Designing a helical minibinder against a PTS lactose/cellobiose transporter subunit IIA

The site on this target, subunit IIA of the PTS lactose/cellobiose transporter from Xenorhabdus, poses a problem of mixed chemistry. It is a long helical surface where leucines, aromatic rings and a methionine lie beside glutamates and arginines. A binder has to cover the nonpolar side chains without stranding the charged ones away from water or a partner. Every structure and binding effect described here comes from computation, not experiment.

Target sequence: MNRESNILTPVALEIILNAGNAREKSEEAIQYAHKGDFANAHLSLKQARKMMLAAHHAQTEIIQKETQGENFHLDLLFIHAQDTLMTIRSELNLRKELINLYEFIHHMTNTSQ

Starting binder sequence: FFFFSSFYKNFLLKKLIKLLKAEAKKARKVMDSLGKEDKKKLVKKLISLVPAVVKILDDFSSEDSSFSSDDDDDDDD

This is the structural model for those sequences.
């Protein structure tokens, strides 16, 4: 029977932290793209993707341990972490498309001269 | 309640991604054949999409920070 402390709680917090950091880096990437600095925009996106991969890895480790026979008690915090991860991944994908659009527009205005 | 908010946000984000991809694809198809004035109109239209999408993303981030911060101050941390 699960008690007040849940071994999933540190994992949930790690997921939320890494996903939040990824969101912050993707917001920085947009600011670089707005200024026309696409090299740093893409670098910030790469950093955001690495943080998202870290969050996903933490999730995958739990799934692998369950497959190996470990039992976990899911709680609302861990479910919230999963929802947060999914949402921020989608936000990152949208910011990537926005940056691609900024870059396309920048290219159009420079080559149409 | 978390589930409904996350599903709504995810659904909206996926729709916006499809919209941006579609508009960019249309623009790429026609840009080289457009005259100077029509190019300016197209650029204006594309630029006008960005602030609306950025505002939606900012609203999501602001909402999550306030909500997340309150939840994360619990002893469960």
């Amino acid at each position: 029977m699960n008690r007040e402390s849940n071994i999933l709680t540190p994992v949930a917090l790690e997921i939320i932290l890494n996903a939040g950091n990824a969101r912050e880096k993707s917001e920085e990437a947009i600011q670089y793209a707005h200024k026309g600095d696409f090299a740093n925009a893409h670098l910030s996106l790469k950093q955001a993707r690495k943080m998202m991969l870290a969050a996903h890895h933490a999730q995958t480790e739990i799934i692998q341990k369950e497959t190996q026979g470990e039992n976990f008690h899911l709680d609302l915090l861990f479910i919230h972490a999963q929802d947060t991860l999914m949402t921020i991944r989608s936000e990152l994908n949208l910011r990537k498309e926005l940056i691609n659009l900024y870059e396309f527009i920048h290219h159009m205005t420079n080559t149409s001269q | 309640f978390f589930f409904f908010s996350s599903f709504y946000k995810n659904f909206l984000l996926k729709k916006l991604i499809k919209l941006l991809k579609a508009e960019a694809k249309k623009a790429r198809k026609v840009m080289d054949s457009l005259g100077k004035e029509d190019k300016k109109k197209l650029v204006k239209k594309l630029i006008s999409l960005v602030p609306a999408v950025v505002k939606i993303l900012d609203d999501f981030s602001s909402e999550d920070s306030s909500f997340s911060s309150d939840d994360d101050d619990d002893d469960d941390d």

The 77-residue binder lays two helices against the site and ends in a loop rich in serine and aspartate. Each variant is made from the best design so far, the incumbent, and compared with it. Mutations always refer to the binder.

1. F67N is predicted to be neutral. Binder position 67 lies in the loop after helix 2, where neither phenylalanine nor asparagine holds a lasting contact with the target. Trading a large ring for a small amide presumably matters little because the ring covers no target surface. The starting design remains the incumbent.

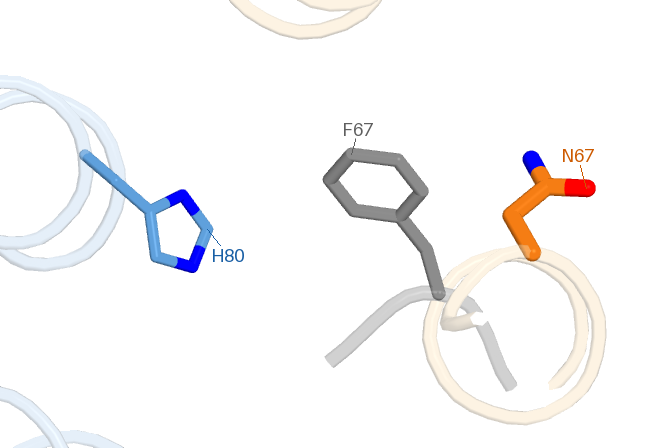
F67N near target His80, with the old side chain in gray, the new one in orange and target residues in blue. Only one of the repeated predictions is pictured each time, with dashes for its possible hydrogen bonds; the discussion ignores those that don't recur across predictions.

2. With D72E, predicted affinity is essentially unchanged. The mutation lengthens an acidic side chain in the binder's tail while keeping its charge. Neither form engages the target, and the glutamate is not kept.

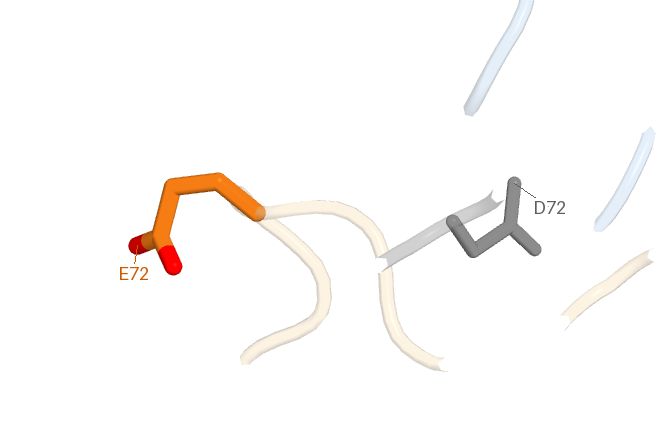
D72E, with the old binder laid onto the new pose and no target residue close enough to be drawn.

3. S61G/F67L is predicted to impair binding. In the incumbent, Ser61 of helix 2 hydrogen-bonds to target Arg23 and Glu27, while Phe67 has no partner. The variant cannot be placed reliably on the target, so its contacts are unknown. Glycine removes the hydroxyl and tends to destabilize helices, making it the likelier cause, although the two mutations are not tested separately. Both are dropped.

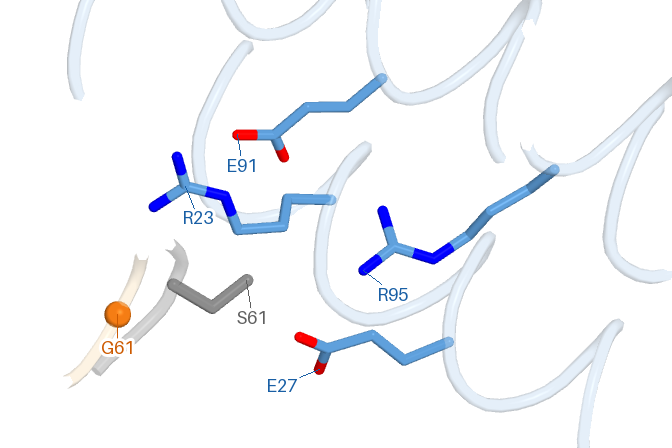
S61G with target Arg23, Glu27, Glu91 and Arg95.

4. The modelled interaction gets weaker with L57M. Leu57, on binder helix 2, rests against target Leu94 and the flanking Glu91 and Arg95, whose side-chain stems offer nonpolar surface. With methionine, the binding mode becomes uncertain. A compact, branched leucine may fill this space better than a longer, more flexible chain of similar hydrophobicity. Leu57 stays.

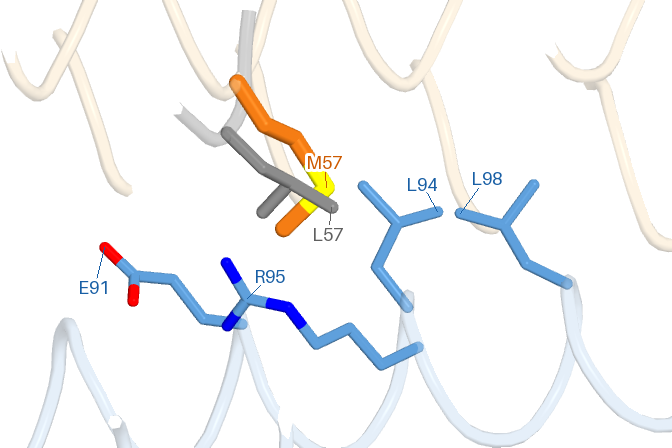
L57M among target Glu91, Leu94, Arg95 and Leu98.

5. Predicted affinity increases with S61K. The serine's hydrogen bonds to target Arg23 and Glu27 give way to a lysine that lies along both residues and forms a salt bridge with Glu27. The binder's own Asp58 sits close to that glutamate, so a positive charge here may also ease the repulsion between them. This variant becomes the incumbent.

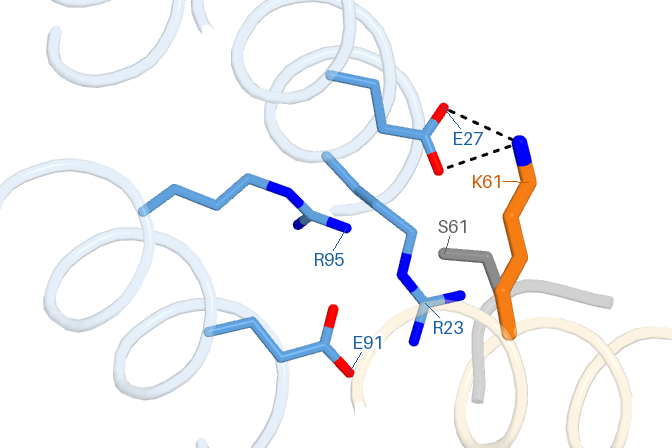
S61K with target Arg23, Glu27, Glu91 and Arg95.

6. M31F makes no appreciable difference to predicted binding. Met31, on binder helix 1, touches target Met108, and phenylalanine does the same. Either nonpolar side chain seems adequate, and the ring finds no additional partner. The incumbent keeps its methionine.

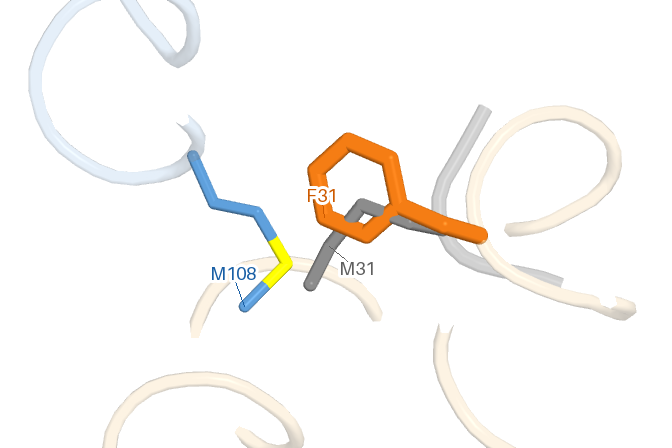
M31F beside target Met108.

7. K9I/V54I is predicted to be strongly deleterious. Beforehand, binder Lys9 on helix 1 leans against target Thr87, and Val54 on helix 2 only grazes target Leu98. Afterwards there is no trustworthy arrangement to inspect. Isoleucine at 9 replaces a flexible, charged chain with a branched, nonpolar one in polar surroundings, while at 54 it adds bulk where there may be little room. Either could be responsible, and neither is kept.

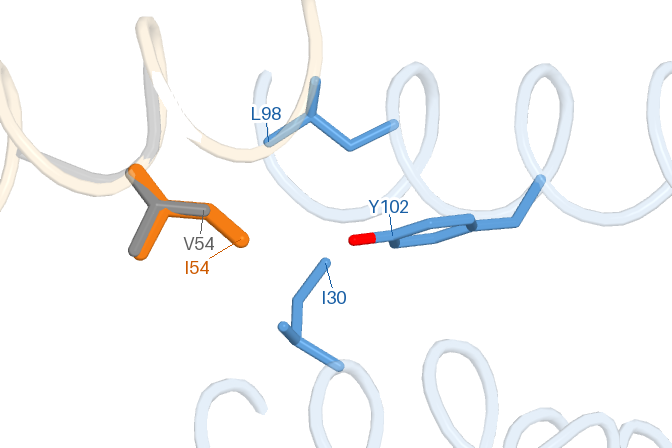
V54I with target Ile30, Leu98 and Tyr102.

8. With F7L/V50D, predicted affinity decreases sharply. Binder Phe7 has no persistent partner on the target, but Val50 on helix 2 sits against target Leu98 and Tyr102. The variant yields no dependable binding mode. Aspartate is the natural suspect, since burying a carboxylate against these residues would cost it its hydration, though a contribution from F7L cannot be excluded. The incumbent stands.

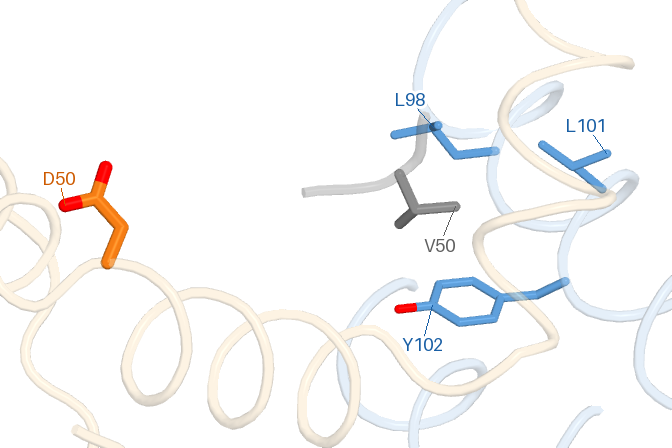
V50D with target Leu98, Leu101 and Tyr102, the variant laid onto the earlier design's pose.

9. V43M weakens the modelled interaction. Val43, on binder helix 2, contacts target Thr109, whereas methionine reaches Ile105 and Met108 instead. Elsewhere, binder Leu46 loses target Phe104 and binder Ser6 loses target Asp83. Accommodating the methionine may shift the binder enough to cost more than the new contacts return. It is not carried forward.

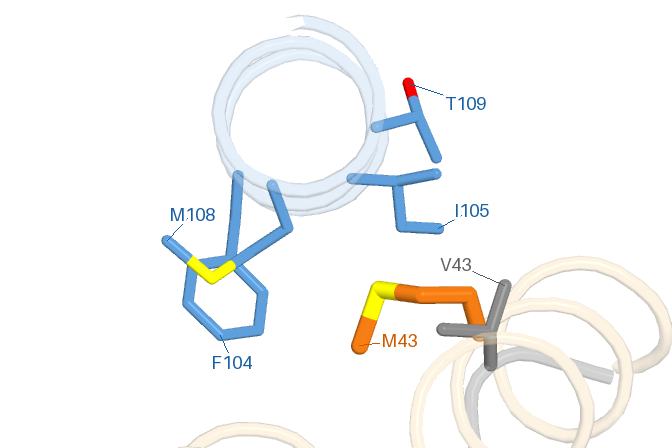
V43M with target Phe104, Ile105, Met108 and Thr109.

10. L16I is predicted to be deleterious. Both isomers touch target Leu94 from binder helix 1, but with isoleucine the nearby binder Leu20 loses its contact with target Glu97. Moving the branch closer to the backbone may disturb how this stretch of helix sits, even though the side chain's volume is unchanged. Leu16 is retained.

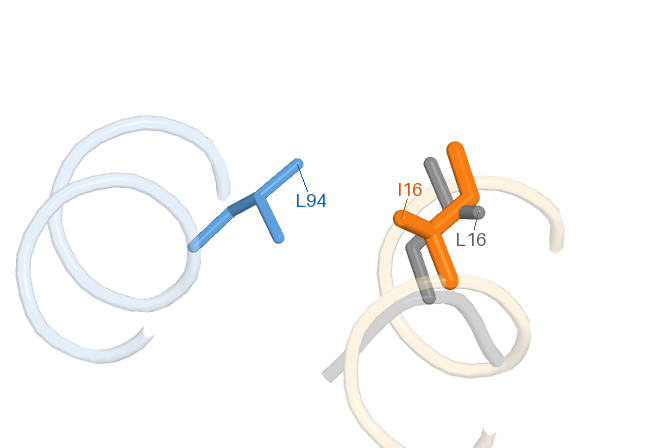
L16I beside target Leu94.

11. V43A is predicted to improve binding greatly. Where valine rests against target Thr109, alanine only brushes Ile105, Met108 and Thr109, and the neighbouring binder Leu42 gains a contact with Met108. Valine's branch may have hindered the seating of helix 2, and alanine also favours helical structure. The contact changes alone are modest for so large an effect. This variant takes over as the incumbent.

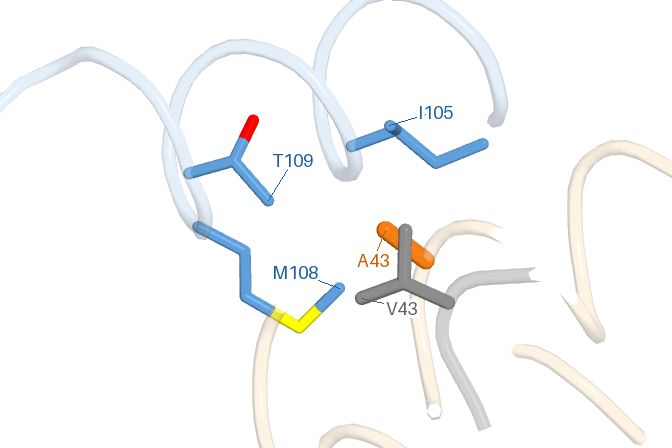
V43A with target Ile105, Met108 and Thr109.

12. The modelled interaction gets much weaker with R28L/K40H. In the incumbent, Arg28 on helix 1 lies against the ring of target Phe104, and Lys40 on helix 2 does not engage the target. The variant's position on the target is too uncertain to read. Leucine may lack arginine's reach to the ring, but the pair also removes positive charge from both helices, so the cause is unresolved. Both mutations are discarded.

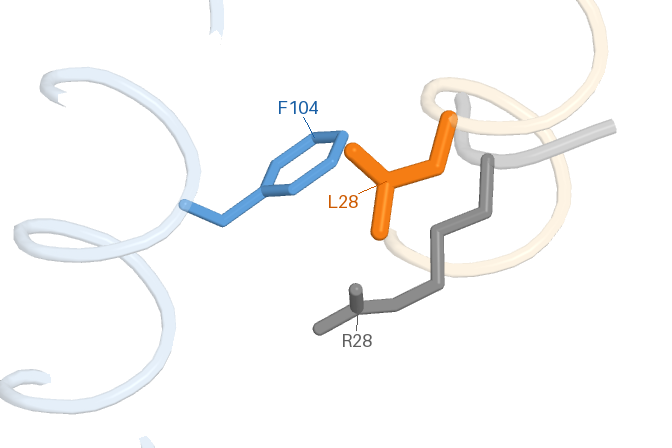
R28L beside target Phe104, the variant laid onto the earlier design's pose.

13. A24R/V50I is predicted to be beneficial. Ala24 on binder helix 1 has no lasting contact, whereas arginine forms a salt bridge with target Glu97 and runs along Asn100, Leu101 and Phe104. On helix 2, Val50 touches target Tyr102 in the incumbent, and isoleucine reaches Leu98 and Leu101 as well. Both suit their surroundings: arginine offers a nonpolar stem and a charged tip, and isoleucine fills out a hydrophobic patch. The credit cannot be divided between them, and both enter the new incumbent.

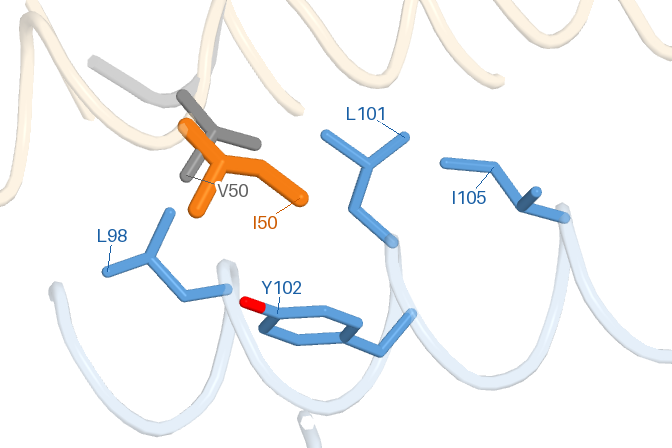
V50I with target Leu98, Leu101, Tyr102 and Ile105.

14. S68D leaves predicted affinity about where it was. It adds a negative charge to the binder's already acidic loop, at a position where neither serine nor aspartate settles against the target. Ser68 stays.

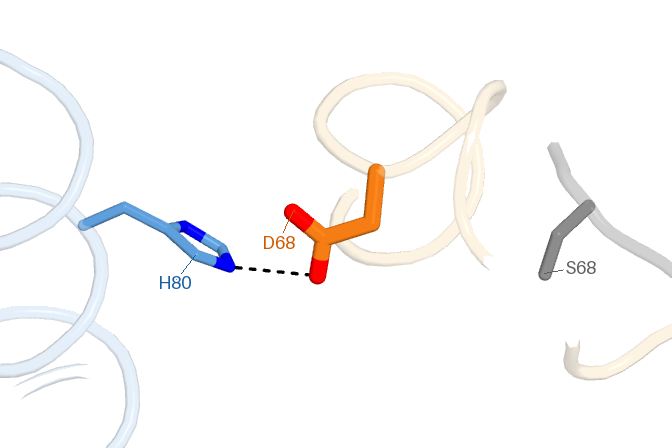
S68D near target His80, with the old binder laid onto the new pose.

15. K36L/D64Q is predicted to be neutral. At one end of binder helix 2, Lys36 just reaches target Ser112, and leucine loses that touch. At the other, Asp64 forms a salt bridge with target Arg23 but also sits near the like charge of Glu91. Glutamine keeps a hydrogen bond to Arg23 without that repulsion, so loss and relief may cancel. Binder Ile17 also loses its contact with target Glu97. The incumbent is unchanged.

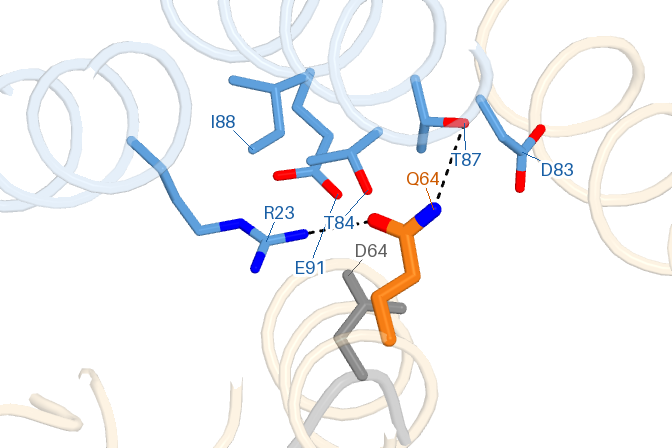
D64Q with target Arg23, Asp83, Thr84, Thr87, Ile88 and Glu91.

16. For L12I, the modelled interaction is about as strong as before. Position 12 of binder helix 1 stays clear of the target with either residue, which may be why it tolerates the swap that position 16 does not. Binder Ile17 again loses target Glu97, suggesting that this contact carries little weight. The mutation is not kept.

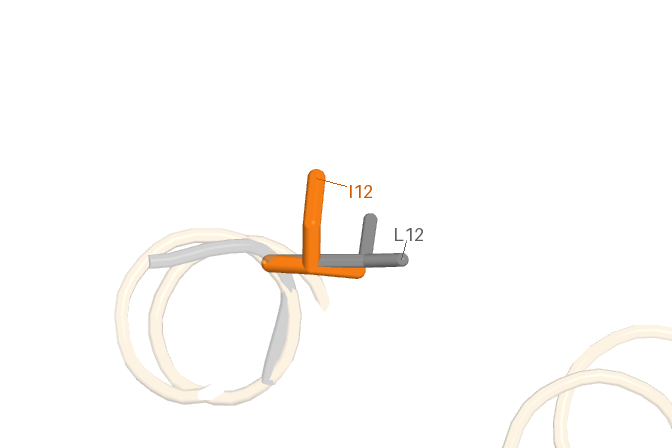
L12I, with no target residue close enough to be drawn.

17. A43L/K61Q has no clear effect on predicted binding. Leucine at 43 contacts target Met108, while binder Lys39 and Leu42 lose that residue and Ile17 loses target Glu97. Glutamine at 61 still lies against target Arg23 and replaces the salt bridge to Glu27 with a hydrogen bond. Unless opposing effects cancel, the charge at 61 is dispensable and position 43 is not governed by size alone, since leucine is tolerated although methionine is not. Ala43 and Lys61 remain.

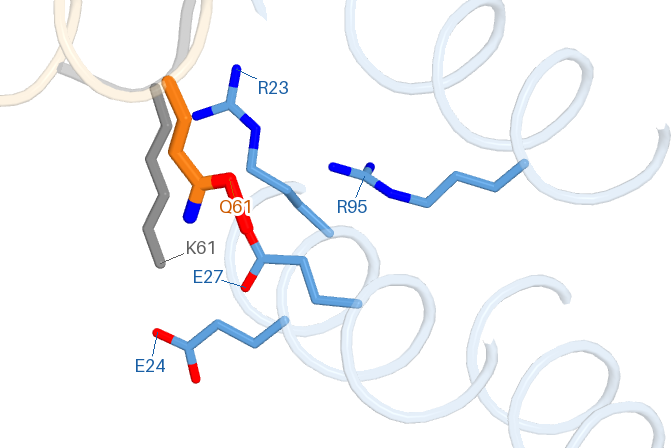
K61Q with target Arg23, Glu24, Glu27 and Arg95.

18. Predicted affinity holds steady with F3Y/D64S. Near the start of binder helix 1, phenylalanine and tyrosine both merely skim target Asp83. Serine at 64 keeps only a faint touch on target Arg23, giving up both the salt bridge and the repulsion from Glu91, and binder Ile17 once more loses target Glu97. As with glutamine, the result suggests that Asp64 brings little net benefit. Neither mutation is adopted.

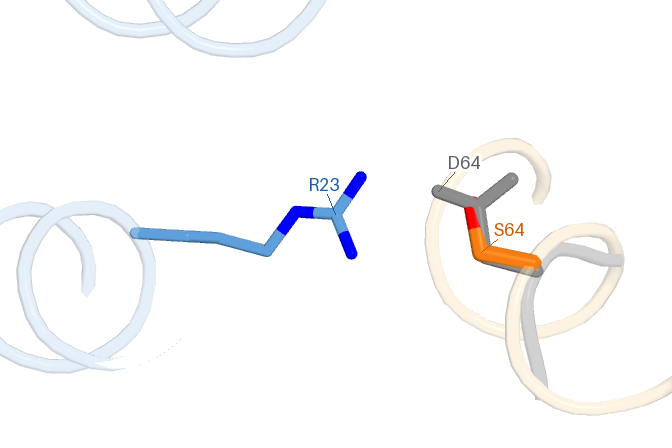
D64S beside target Arg23.

The best design overall is variant 13, which carries A24R/V43A/V50I/S61K. It is predicted to bind far better than the starting design, and its interface is modelled with confidence.

Final binder sequence: FFFFSSFYKNFLLKKLIKLLKAERKKARKVMDSLGKEDKKKLAKKLISLIPAVVKILDDFKSEDSSFSSDDDDDDDD

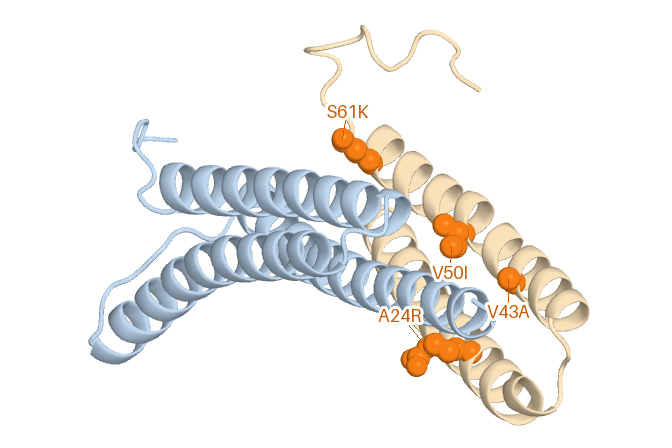
The whole final complex, with the target in pale blue, the binder in pale orange and the side chains that differ from the start as orange spheres.

The predictions favor a binder that covers the target's nonpolar strip, from Leu94 through Leu98, Leu101, Tyr102, Phe104 and Ile105 to Met108, with closely fitted hydrophobic side chains. Binder Leu16, Leu20, Leu46, Ile47, Ile50, Val53 and Leu57 carry this core, with Leu13 and Ile17 extending it and Asn10 hydrogen-bonding to target Thr87 and Ser90. Shape matters as well as hydrophobicity: leucine is preferred to isoleucine at 16 and to methionine at 57. Position 31 accepts methionine or phenylalanine. At 43, alanine gives the largest predicted gain, leucine appears tolerable, and valine and methionine are best avoided.

Along the rim, the predictions favor long, polar side chains that reach the target's glutamates: lysine, or perhaps glutamine, at 61 for Glu27, and arginine at 24 for Glu97, the latter supported only together with Ile50. Aspartate at 50, glycine at 61, isoleucine at 9 or 54 and leucine at 28 all warrant caution, though each appears only in a deleterious pair. The substitutions tried at 64, and the single mutations in the tail, offer no predicted advantage.